The target is Thioredoxin domain-containing protein 17 from Dermanyssoidea.

Target sequence: MQRTEAVKGLEALRTKLSERTKDTAAFVYFVGDRDSETQISWCPDCAASDPVIEDAVKSAKPKATATFITCEVGDKLFWKDETNDFRTSEDLKLTSIPTLLRFGTVGASSD

Starting binder: MFEFEKAKSDSDVSLRVTYDREKNTLYLYFGDGSKKAELNLDDFSEEERKKAFEKAFKLFSLIIDNGGENITARVDGLKFKELQ

The two are predicted to dock like this:
């Protein structure tokens, strides 16, 4: 599976999603911001899920083209603000972190 | 321009895995919402809770391996309770 550098914030995420080639699915893993030195999220549940997600991505053998994106949603104060863009965007509607979403392929015809 | 929420062809969000800290419960939502599952973690040790997370997120690998089409992954070995 193709992996990319983590993106920070919703604008960066939407740019990364728009850059997908035709027939590429996207898996987006949302976490609270990670410390730049330790890479540990301020969110304890995210810190616990990080190694699980890493192993899953490393062992994945997708039959279709897919990309994996980690999105850091913000610091704790930003995330706790219930009006933040990740909670209010209709395609996201996040209620908690960590969350994993799968977006289907862009421009794909029906199966 | 993408309409991710309105990607109605065949590109809708097809899997959501999330943790509700207030209820201490892991939720899995598949595809068009035809299958929902939960696993309450109140009686789990920290190590058992980690295994529950691992099983839930390995459904992600299974979906990737099959291209995400027409896949219903089972969470055998964990006592997920189907909600419907």
């Amino acid at each position: 599976m193709q992996r990319t550098e983590a993106v920070k914030g919703l604008e960066a995420l939407r740019t990364k999603l728009s850059e997908r080639t035709k027939d590429t699915a996207a898996f987006v893993y949302f976490v609270g911001d990670r410390d730049s030195e330790t890479q540990i999220s301020w969110c304890p549940d995210c810190a616990a899920s990080d190694p699980v997600i890493e192993d899953a991505v490393k062992s994945a053998k997708p039959k279709a083209t897919a990309t994996f994106i980690t999105c850091e949603v913000g610091d704790k104060l930003f995330w706790k603000d219930e009006t933040n863009d990740f909670r209010t965007s209709e395609d996201l509607k996040l209620t908690s972190i960590p969350t994993l979403l799968r977006f289907g392929t862009v421009g794909a015809s029906s199966d | 321009m993408f309409e991710f929420e309105k990607a109605k062809s065949d590109s809708d969000v097809s899997l959501r895995v999330t943790y509700d800290r207030e209820k201490n419960t892991l939720y899995l939502y598949f595809g068009d919402g035809s299958k929902k599952a939960e696993l309450n973690l109140d009686d789990f040790s920290e190590e058992e809770r980690k295994k529950a997370f691992e099983k839930a997120f390995k459904l992600f690998s299974l979906i990737i391996d099959n291209g995400g089409e027409n896949i219903t992954a089972r969470v055998d070995g964990l006592k997920f309770k189907e909600l419907q």

All structures and binding outcomes here are computed predictions, and none has been measured.

The first design puts leucine in place of Phe60, in the binder's second helix, and is predicted to be a worse binder than the parent sequence, meaning the best design so far. The phenylalanine rests against target Phe27, Phe68 and Leu100, whereas the leucine variant finds no reliable binding position. In this background, the smaller side chain may fill that hydrophobic patch less well.

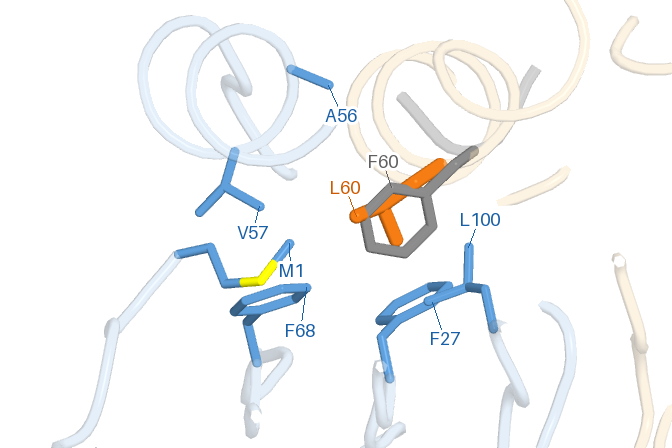
Leucine in place of binder Phe60 near target Phe27, Phe68 and Leu100, with the old side chain gray, the new one orange and target residues blue. The close-ups each come from a single predicted structure, whose polar contacts are dashed; a bond that most other predictions lack is treated as absent in the text.

Serine in place of Glu5, in the binder's first helix: predicted binding is down against the parent sequence. Glu5 has no consistent contact with the target, yet the variant's placement becomes uncertain. The contacts don't explain this result.

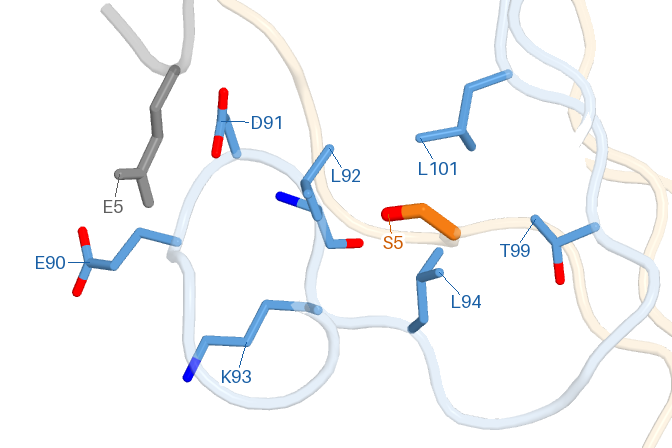
Serine in place of binder Glu5, overlaid on the parent's pose, with target Glu90 to Leu94.

For leucine in place of Ile64, in the binder's second helix, the call is weaker predicted binding. Isoleucine touches target Met1, Phe27, Ala60 and Pro62, and with leucine no convincing complex forms. The two are similar in size and hydrophobicity, so shape probably matters here.

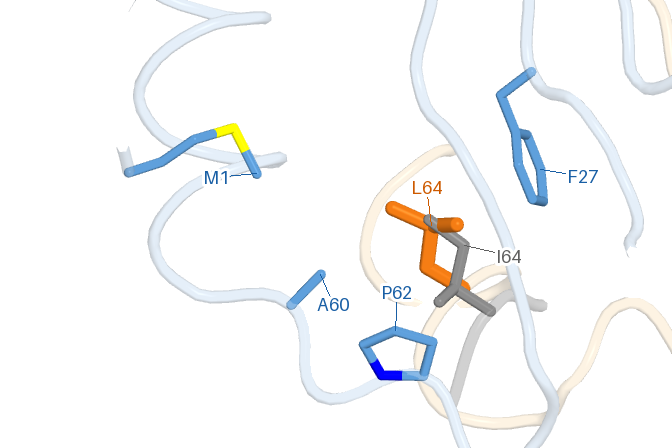
Leucine in place of binder Ile64, with target Met1, Phe27, Ala60 and Pro62.

With serine in place of Glu3, isoleucine in place of Val17, methionine in place of Ile64 and serine in place of Asp65, the design is a better predicted binder and becomes the parent sequence. On the binder's first strand, Ile17 keeps the backbone hydrogen bond to target Leu100 and adds packing against it, plausibly through its extra methyl group. The flexible Met64 retains target Phe27 and Ala60 while trading Met1 and Pro62 for Phe68.

Binder Ser65 still bonds to the backbone of target Lys61 but drops the aspartate's other contacts, and Ser3 stays off the interface. Elsewhere, binder Tyr19 gains a backbone bond to target Pro98, and binder Val13 loses target Phe103. No single replacement can take the credit.

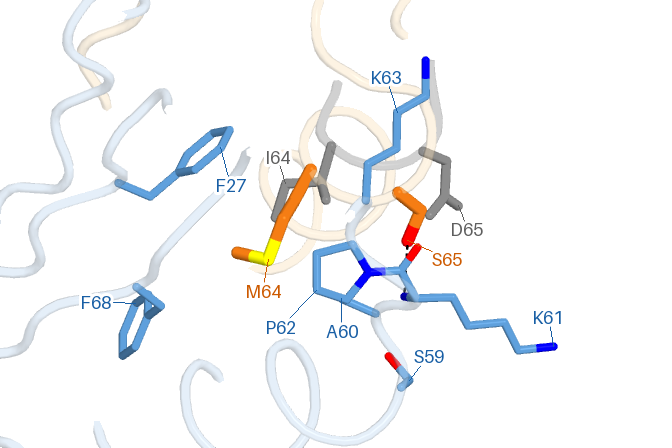
Methionine and serine in place of binder Ile64 and Asp65, with target Phe27, Ala60, Lys61 and Phe68.

Phenylalanine in place of Asp12, leucine in place of Glu54, and methionine in place of both Lys58 and Phe60 on the binder: modelled binding is far below the parent sequence. In the parent, loop residue Asp12 makes a backbone bond with target Gly104, Glu54 and Lys58 lean on target Val52, and Phe60 fills the hydrophobic patch. The variant has no dependable docking, so the damage cannot be localized.

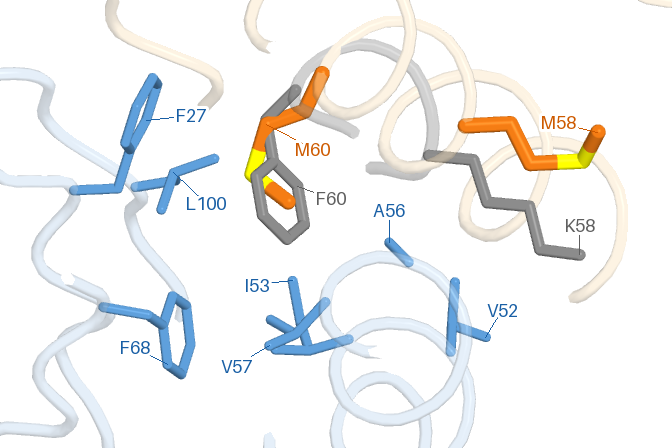
Methionine in place of binder Phe60 and Lys58, with target Phe27, Val52, Phe68 and Leu100.

The call for leucine in place of binder Tyr19, proline in place of Lys58, phenylalanine in place of Ile63 and alanine in place of Gly68 is a large predicted drop in binding. The parent's Tyr19 meets target Asp45 and Pro98, Ile63 meets target Phe27, and Gly68 grazes target Arg102. The new interface is unresolved. Proline lacks the amide hydrogen a helix needs, making it a reasonable suspect within the second helix.

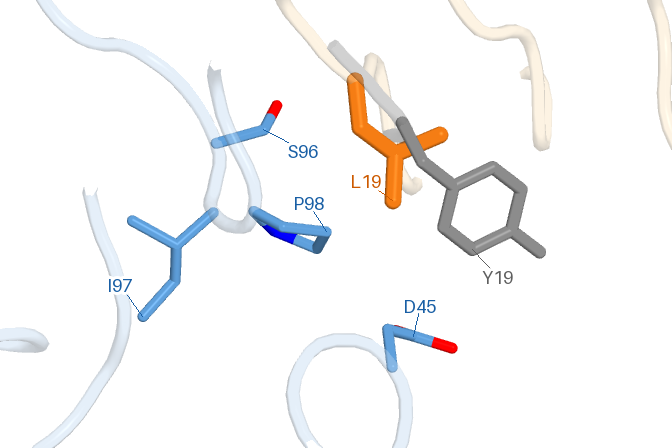
Leucine in place of binder Tyr19, overlaid on the parent's pose, with target Asp45, Ser96 and Pro98.

A binder with asparagine in place of Ser9, leucine in place of Asp12, lysine in place of Arg16 and isoleucine in place of Phe60 is predicted to be far worse than the parent sequence. It cannot be placed with confidence. Binder Ser9 was peripheral, but Arg16 bonded to the backbone of target Leu92 and lay against target Leu101. Lysine keeps the charge with less reach, and beta-branched isoleucine may suit the hydrophobic patch poorly.

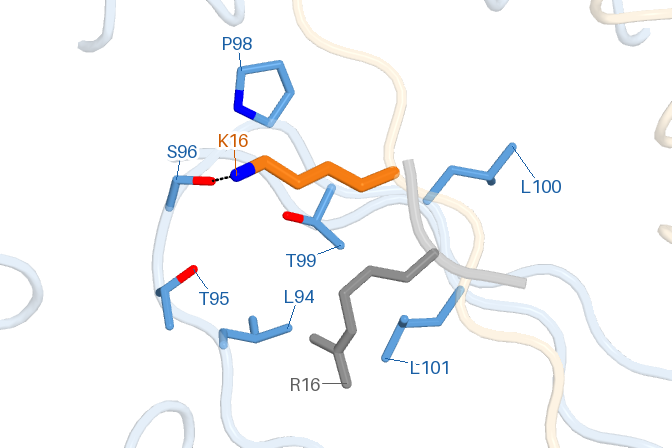
Lysine in place of binder Arg16, with target Leu94, Thr99 and Leu101.

Tyrosine in place of Phe4, isoleucine in place of Arg16, and proline in place of both Lys58 and Gly67 on the binder: expected binding is sharply down. The parent's Phe4 and Gly67 only brush target Arg102 and Lys63, respectively. No trustworthy complex emerges, perhaps because isoleucine cannot supply the arginine's side-chain hydrogen bond, or because the prolines strain the second helix and the following loop.

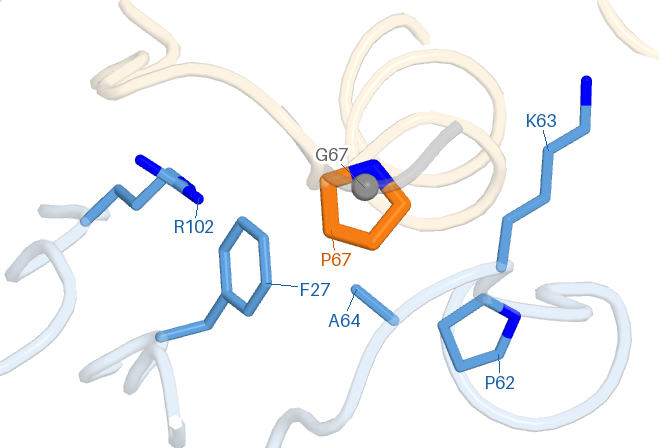
Proline in place of binder Gly67, with target Pro62, Lys63 and Arg102.

For glutamate in place of binder Lys6, valine in place of Ile17, lysine in place of Arg21 and threonine in place of Ser65, the call is much weaker predicted binding. In the parent, Lys6 skims target Arg102, Ile17 presses on target Leu100, Arg21 forms a salt bridge with target Asp45, and Ser65 bonds to target Lys61. The variant's contacts are uncertain. Apart from the charge reversal these are conservative replacements, which hints that exact geometry counts.

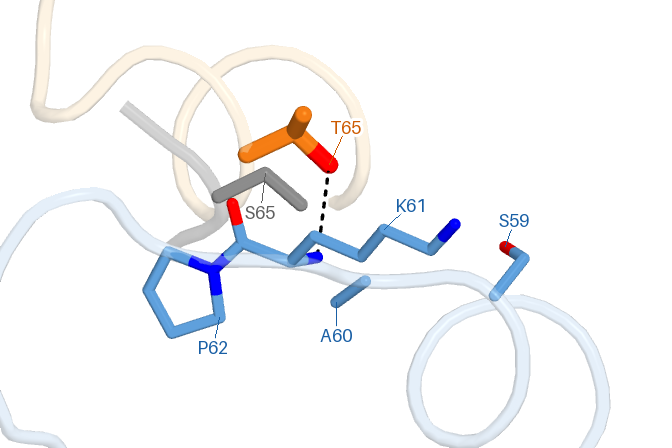
Threonine in place of binder Ser65, with target Ser59 to Pro62.

With aspartate in place of Ser14, glutamate in place of Lys55, leucine in place of Phe60 and glycine in place of Lys79, the design is a better predicted binder and takes over as the parent sequence. On the binder's strand, Asp14 keeps the backbone pairing with target Arg102 and exchanges serine's hydrogen bond for a salt bridge and packing. Binder Leu60 holds target Phe27, Ile53, Ala56, Phe68 and Leu100, giving up Val57. Binder positions 55 and 79 make no lasting contact before or after.

Binder Val13 regains target Phe103 and binder Ile63 reaches target Arg102, while the bond from binder Tyr19 to target Pro98 goes. The new charge pair is an attractive explanation, though it is not isolated. Leu60 hurt on its own earlier, so either its surroundings now suit it or the other replacements outweigh its cost.

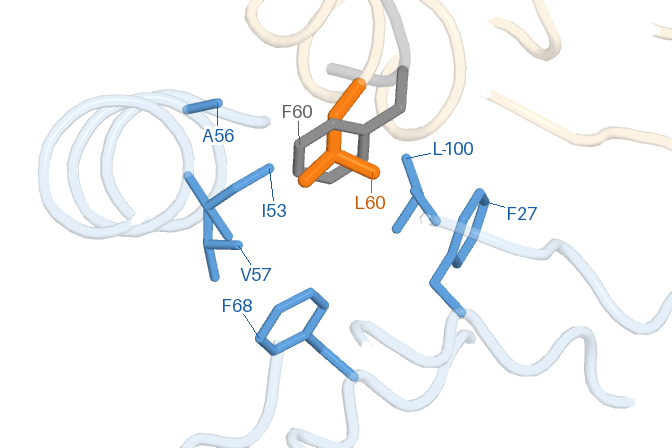
Leucine in place of binder Phe60, with target Phe27, Ile53, Ala56, Val57, Phe68 and Leu100.

Tyrosine in place of Asp14, serine in place of Thr18, histidine in place of Phe53 and leucine in place of Phe57 on the binder: computed binding falls steeply. No clear binding mode remains. Tyrosine cannot form the salt bridge to target Arg102, and serine lacks a methyl group that may help against target Thr99. The two helix phenylalanines together covered target Ala48, Ser49, Ile53 and Pro98, a surface that smaller or more polar residues probably cover less well.

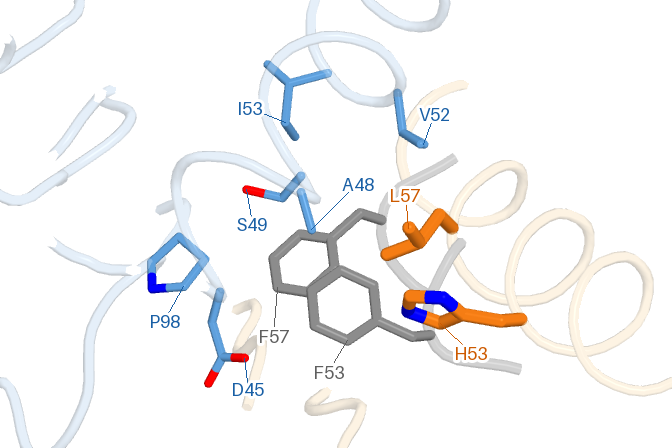
Leucine and histidine in place of binder Phe57 and Phe53, with target Ala48, Ser49, Ile53 and Pro98.

The call for lysine in place of both binder Tyr19 and Arg21, isoleucine in place of Glu54 and glycine in place of Ser65 is far lower predicted binding. Tyr19 and Arg21 both engaged target Asp45, and the variant's uncertain placement suggests that positive charge alone may not substitute for them. Changes beside target Val52 and Lys61, where the other two replacements sit, could equally be responsible.

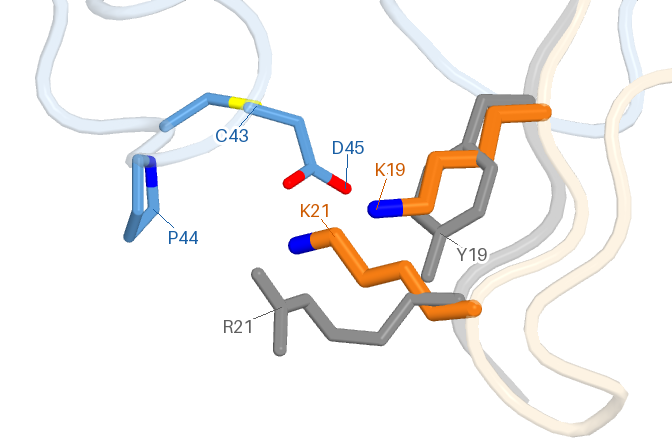
Lysine in place of binder Tyr19 and Arg21, with target Cys43, Pro44 and Asp45.

A design with asparagine in place of Leu15, leucine in place of Arg16, valine in place of Leu60 and alanine in place of Ser61 is modelled as a much worse binder than the parent sequence. It has no settled position on the target. Binder Leu15 paired with target Arg102, Arg16 bonded to target Leu92, and Ser61 bonded to target Ala56 and Ser59. The arginine and serine hydrogen-bonding groups are now gone, and valine may be too short for the hydrophobic patch.

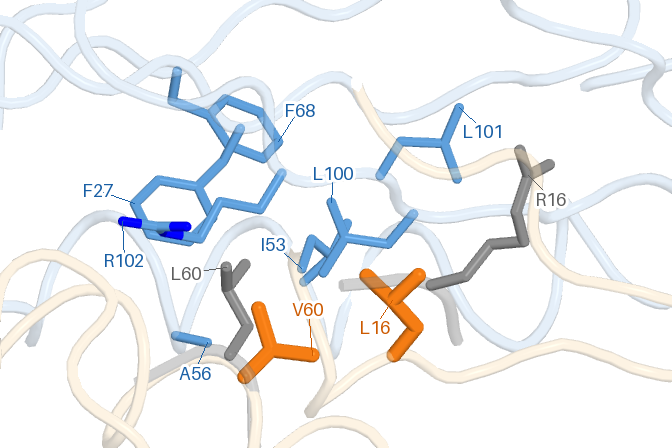
Valine and leucine in place of binder Leu60 and Arg16, with target Phe27, Phe68, Leu100 and Leu101.

Leucine in place of Gly68, in the loop after the binder's second helix: predicted binding is up, and this becomes the parent sequence. Glycine made no stable contact, whereas leucine lies against target Arg102. Binder Thr18 and Tyr19 also gain hydrogen bonds to target Ser96, while binder Ile63 lets go of Arg102. As a lone replacement, Leu68 earns the credit. The likely reason is that arginine has a hydrocarbon stem, which a leucine can cover while the charged tip pairs with binder Asp14.

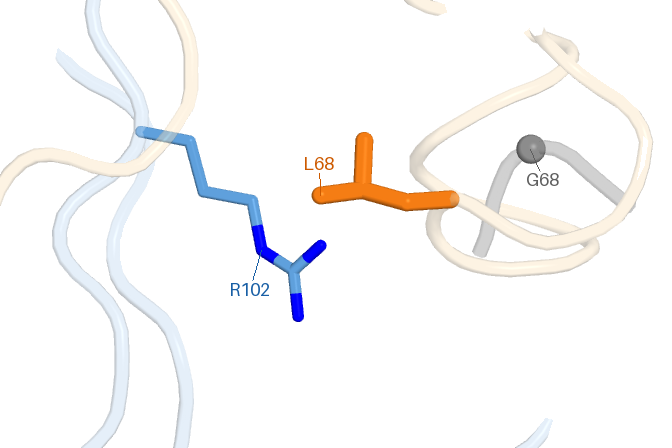
Leucine in place of binder Gly68, with target Arg102.

For isoleucine in place of binder Val13, proline in place of Leu15, arginine in place of Phe53 and lysine in place of Glu54, the call is a heavy loss of predicted binding. The parent's Val13 touches target Leu101 and Phe103, while Phe53 and Glu54 lie along the target from Asp45 to Val52. The variant docks unreliably. Proline may break the backbone pairing with target Arg102, and arginine is probably a poor substitute for the aromatic ring.

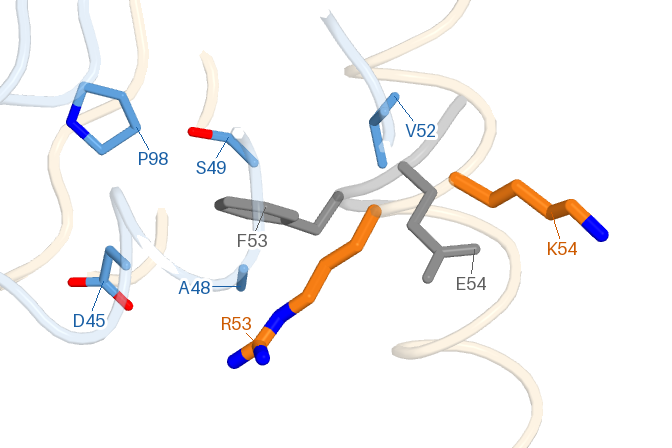
Arginine and lysine in place of binder Phe53 and Glu54, overlaid on the parent's pose, with target Asp45, Ala48, Ser49 and Val52.

With serine in place of Asp14, valine in place of Ile17, isoleucine in place of Met64 and aspartate in place of Ser65, the design is a far worse predicted binder than the parent sequence. All four restore starting residues, and the complex becomes poorly defined. This supports their value as a group, possibly through the salt bridge to target Arg102 and the packing against target Leu100, Phe27, Val57 and Ala60.

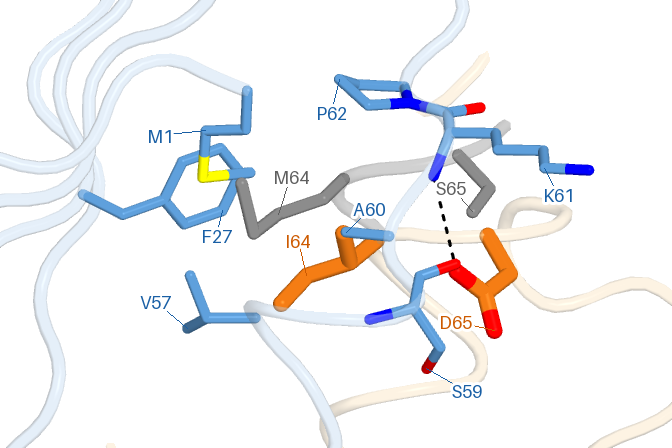
Isoleucine and aspartate in place of binder Met64 and Ser65, with target Phe27, Val57, Ala60 and Lys61.

Tyrosine in place of both Thr18 and Phe53, isoleucine in place of Leu60 and asparagine in place of Ser61 on the binder: modelled binding is down by a wide margin. Tyr18 still touches target Thr99 but loses threonine's hydrogen bonds to target Ser96, Pro98 and Thr99. Tyr53 no longer holds target Asp45, Ala48 or Ser49, and Ile60 keeps only target Leu100 from the hydrophobic patch.

Binder Asn61 still contacts target Ala56 and Ser59, without the bond to the Ala56 backbone. Nearby, binder Phe57 leaves target Pro98 and takes over target Val52 from binder Glu54, and binder Met64 picks up target Phe68. The pattern suggests a helix that sits less snugly.

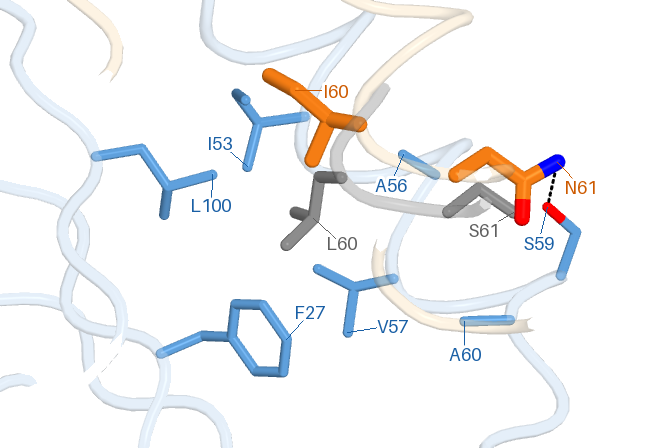
Isoleucine and asparagine in place of binder Leu60 and Ser61, with target Phe27, Ala56, Ser59 and Leu100.

The call for tryptophan in place of binder Ile17, asparagine in place of Tyr19, serine in place of Lys58 and arginine in place of Met64 is greatly reduced predicted binding. The new contacts cannot be trusted, but the old ones offer clues. Tryptophan may be too bulky against target Leu100, and arginine brings a charge to nonpolar target Phe27, Val57 and Ala60. The two shorter side chains may also lose touch with target Asp45 and Val52.

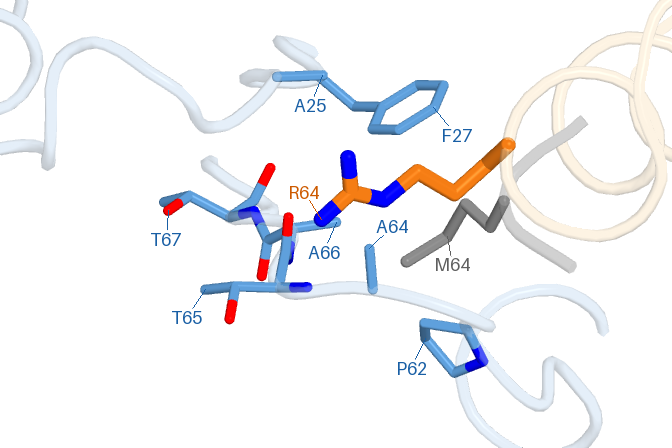
Arginine in place of binder Met64, overlaid on the parent's pose, with target Ala25, Phe27 and Pro62.

A binder with methionine in place of Val13, alanine in place of Phe53, phenylalanine in place of Glu54 and threonine in place of Ser65 is expected to be much worse than the parent sequence. No credible bound arrangement appears. Alanine removes the ring that covered target Asp45, Ala48 and Ser49, and a ring one position along the helix would point elsewhere. Contacts with target Leu101, Phe103 and Lys61 could suffer too.

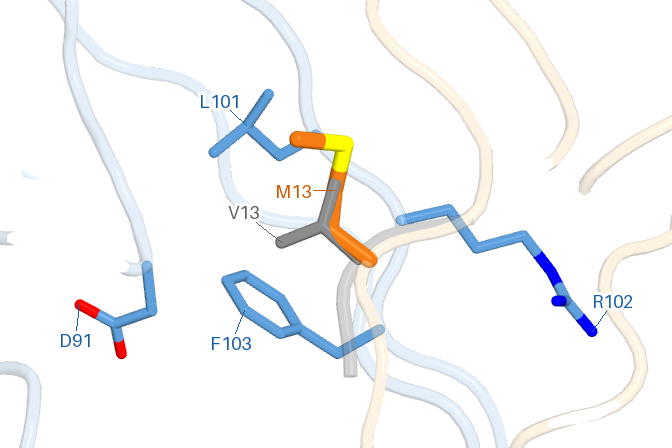
Methionine in place of binder Val13, with target Leu101, Arg102 and Phe103.

The best design overall is the one that introduced Leu68, and it is predicted to bind far better than the start. It also carries Ser3, Asp14, Ile17, Glu55, Leu60, Met64, Ser65 and Gly79.

Final binder: MFSFEKAKSDSDVDLRITYDREKNTLYLYFGDGSKKAELNLDDFSEEERKKAFEEAFKLLSLIMSNGLENITARVDGLGFKELQ

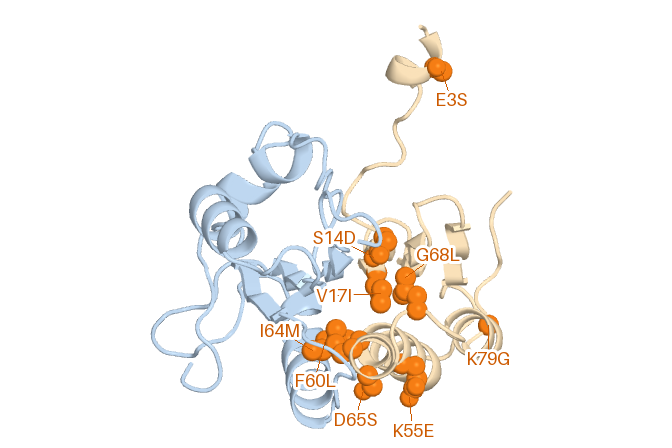
The whole final complex, with the target pale blue, the binder pale orange and side chains that differ from the start as orange spheres.

Against this target, the predictions favor a binder strand whose backbone pairs with target Leu100 and Arg102. Along it, they favor aspartate at 14 for the charge of target Arg102, arginine at 16 to reach target Leu92, isoleucine at 17 against target Leu100, and threonine at 18 for hydrogen bonds around target Thr99. Binder Tyr19 and Arg21 attend to target Asp45. Leucine at binder position 68, resting on target Arg102, is the only gain traced to a single replacement.

They also favor a helix with a closely fitted nonpolar face: phenylalanines at 53 and 57 around target Ser49, and leucine at 60 together with methionine at 64 around target Phe27. Small serines at 61 and 65 supply hydrogen bonds at its edge.

The predictions disfavor proline in the binder's strand or helix, beta-branched residues at 60, a charge at 64, and replacing binder Arg16, Tyr19, Arg21 or Phe53. Those warnings come from designs with several replacements at once, so each is a lead to test individually.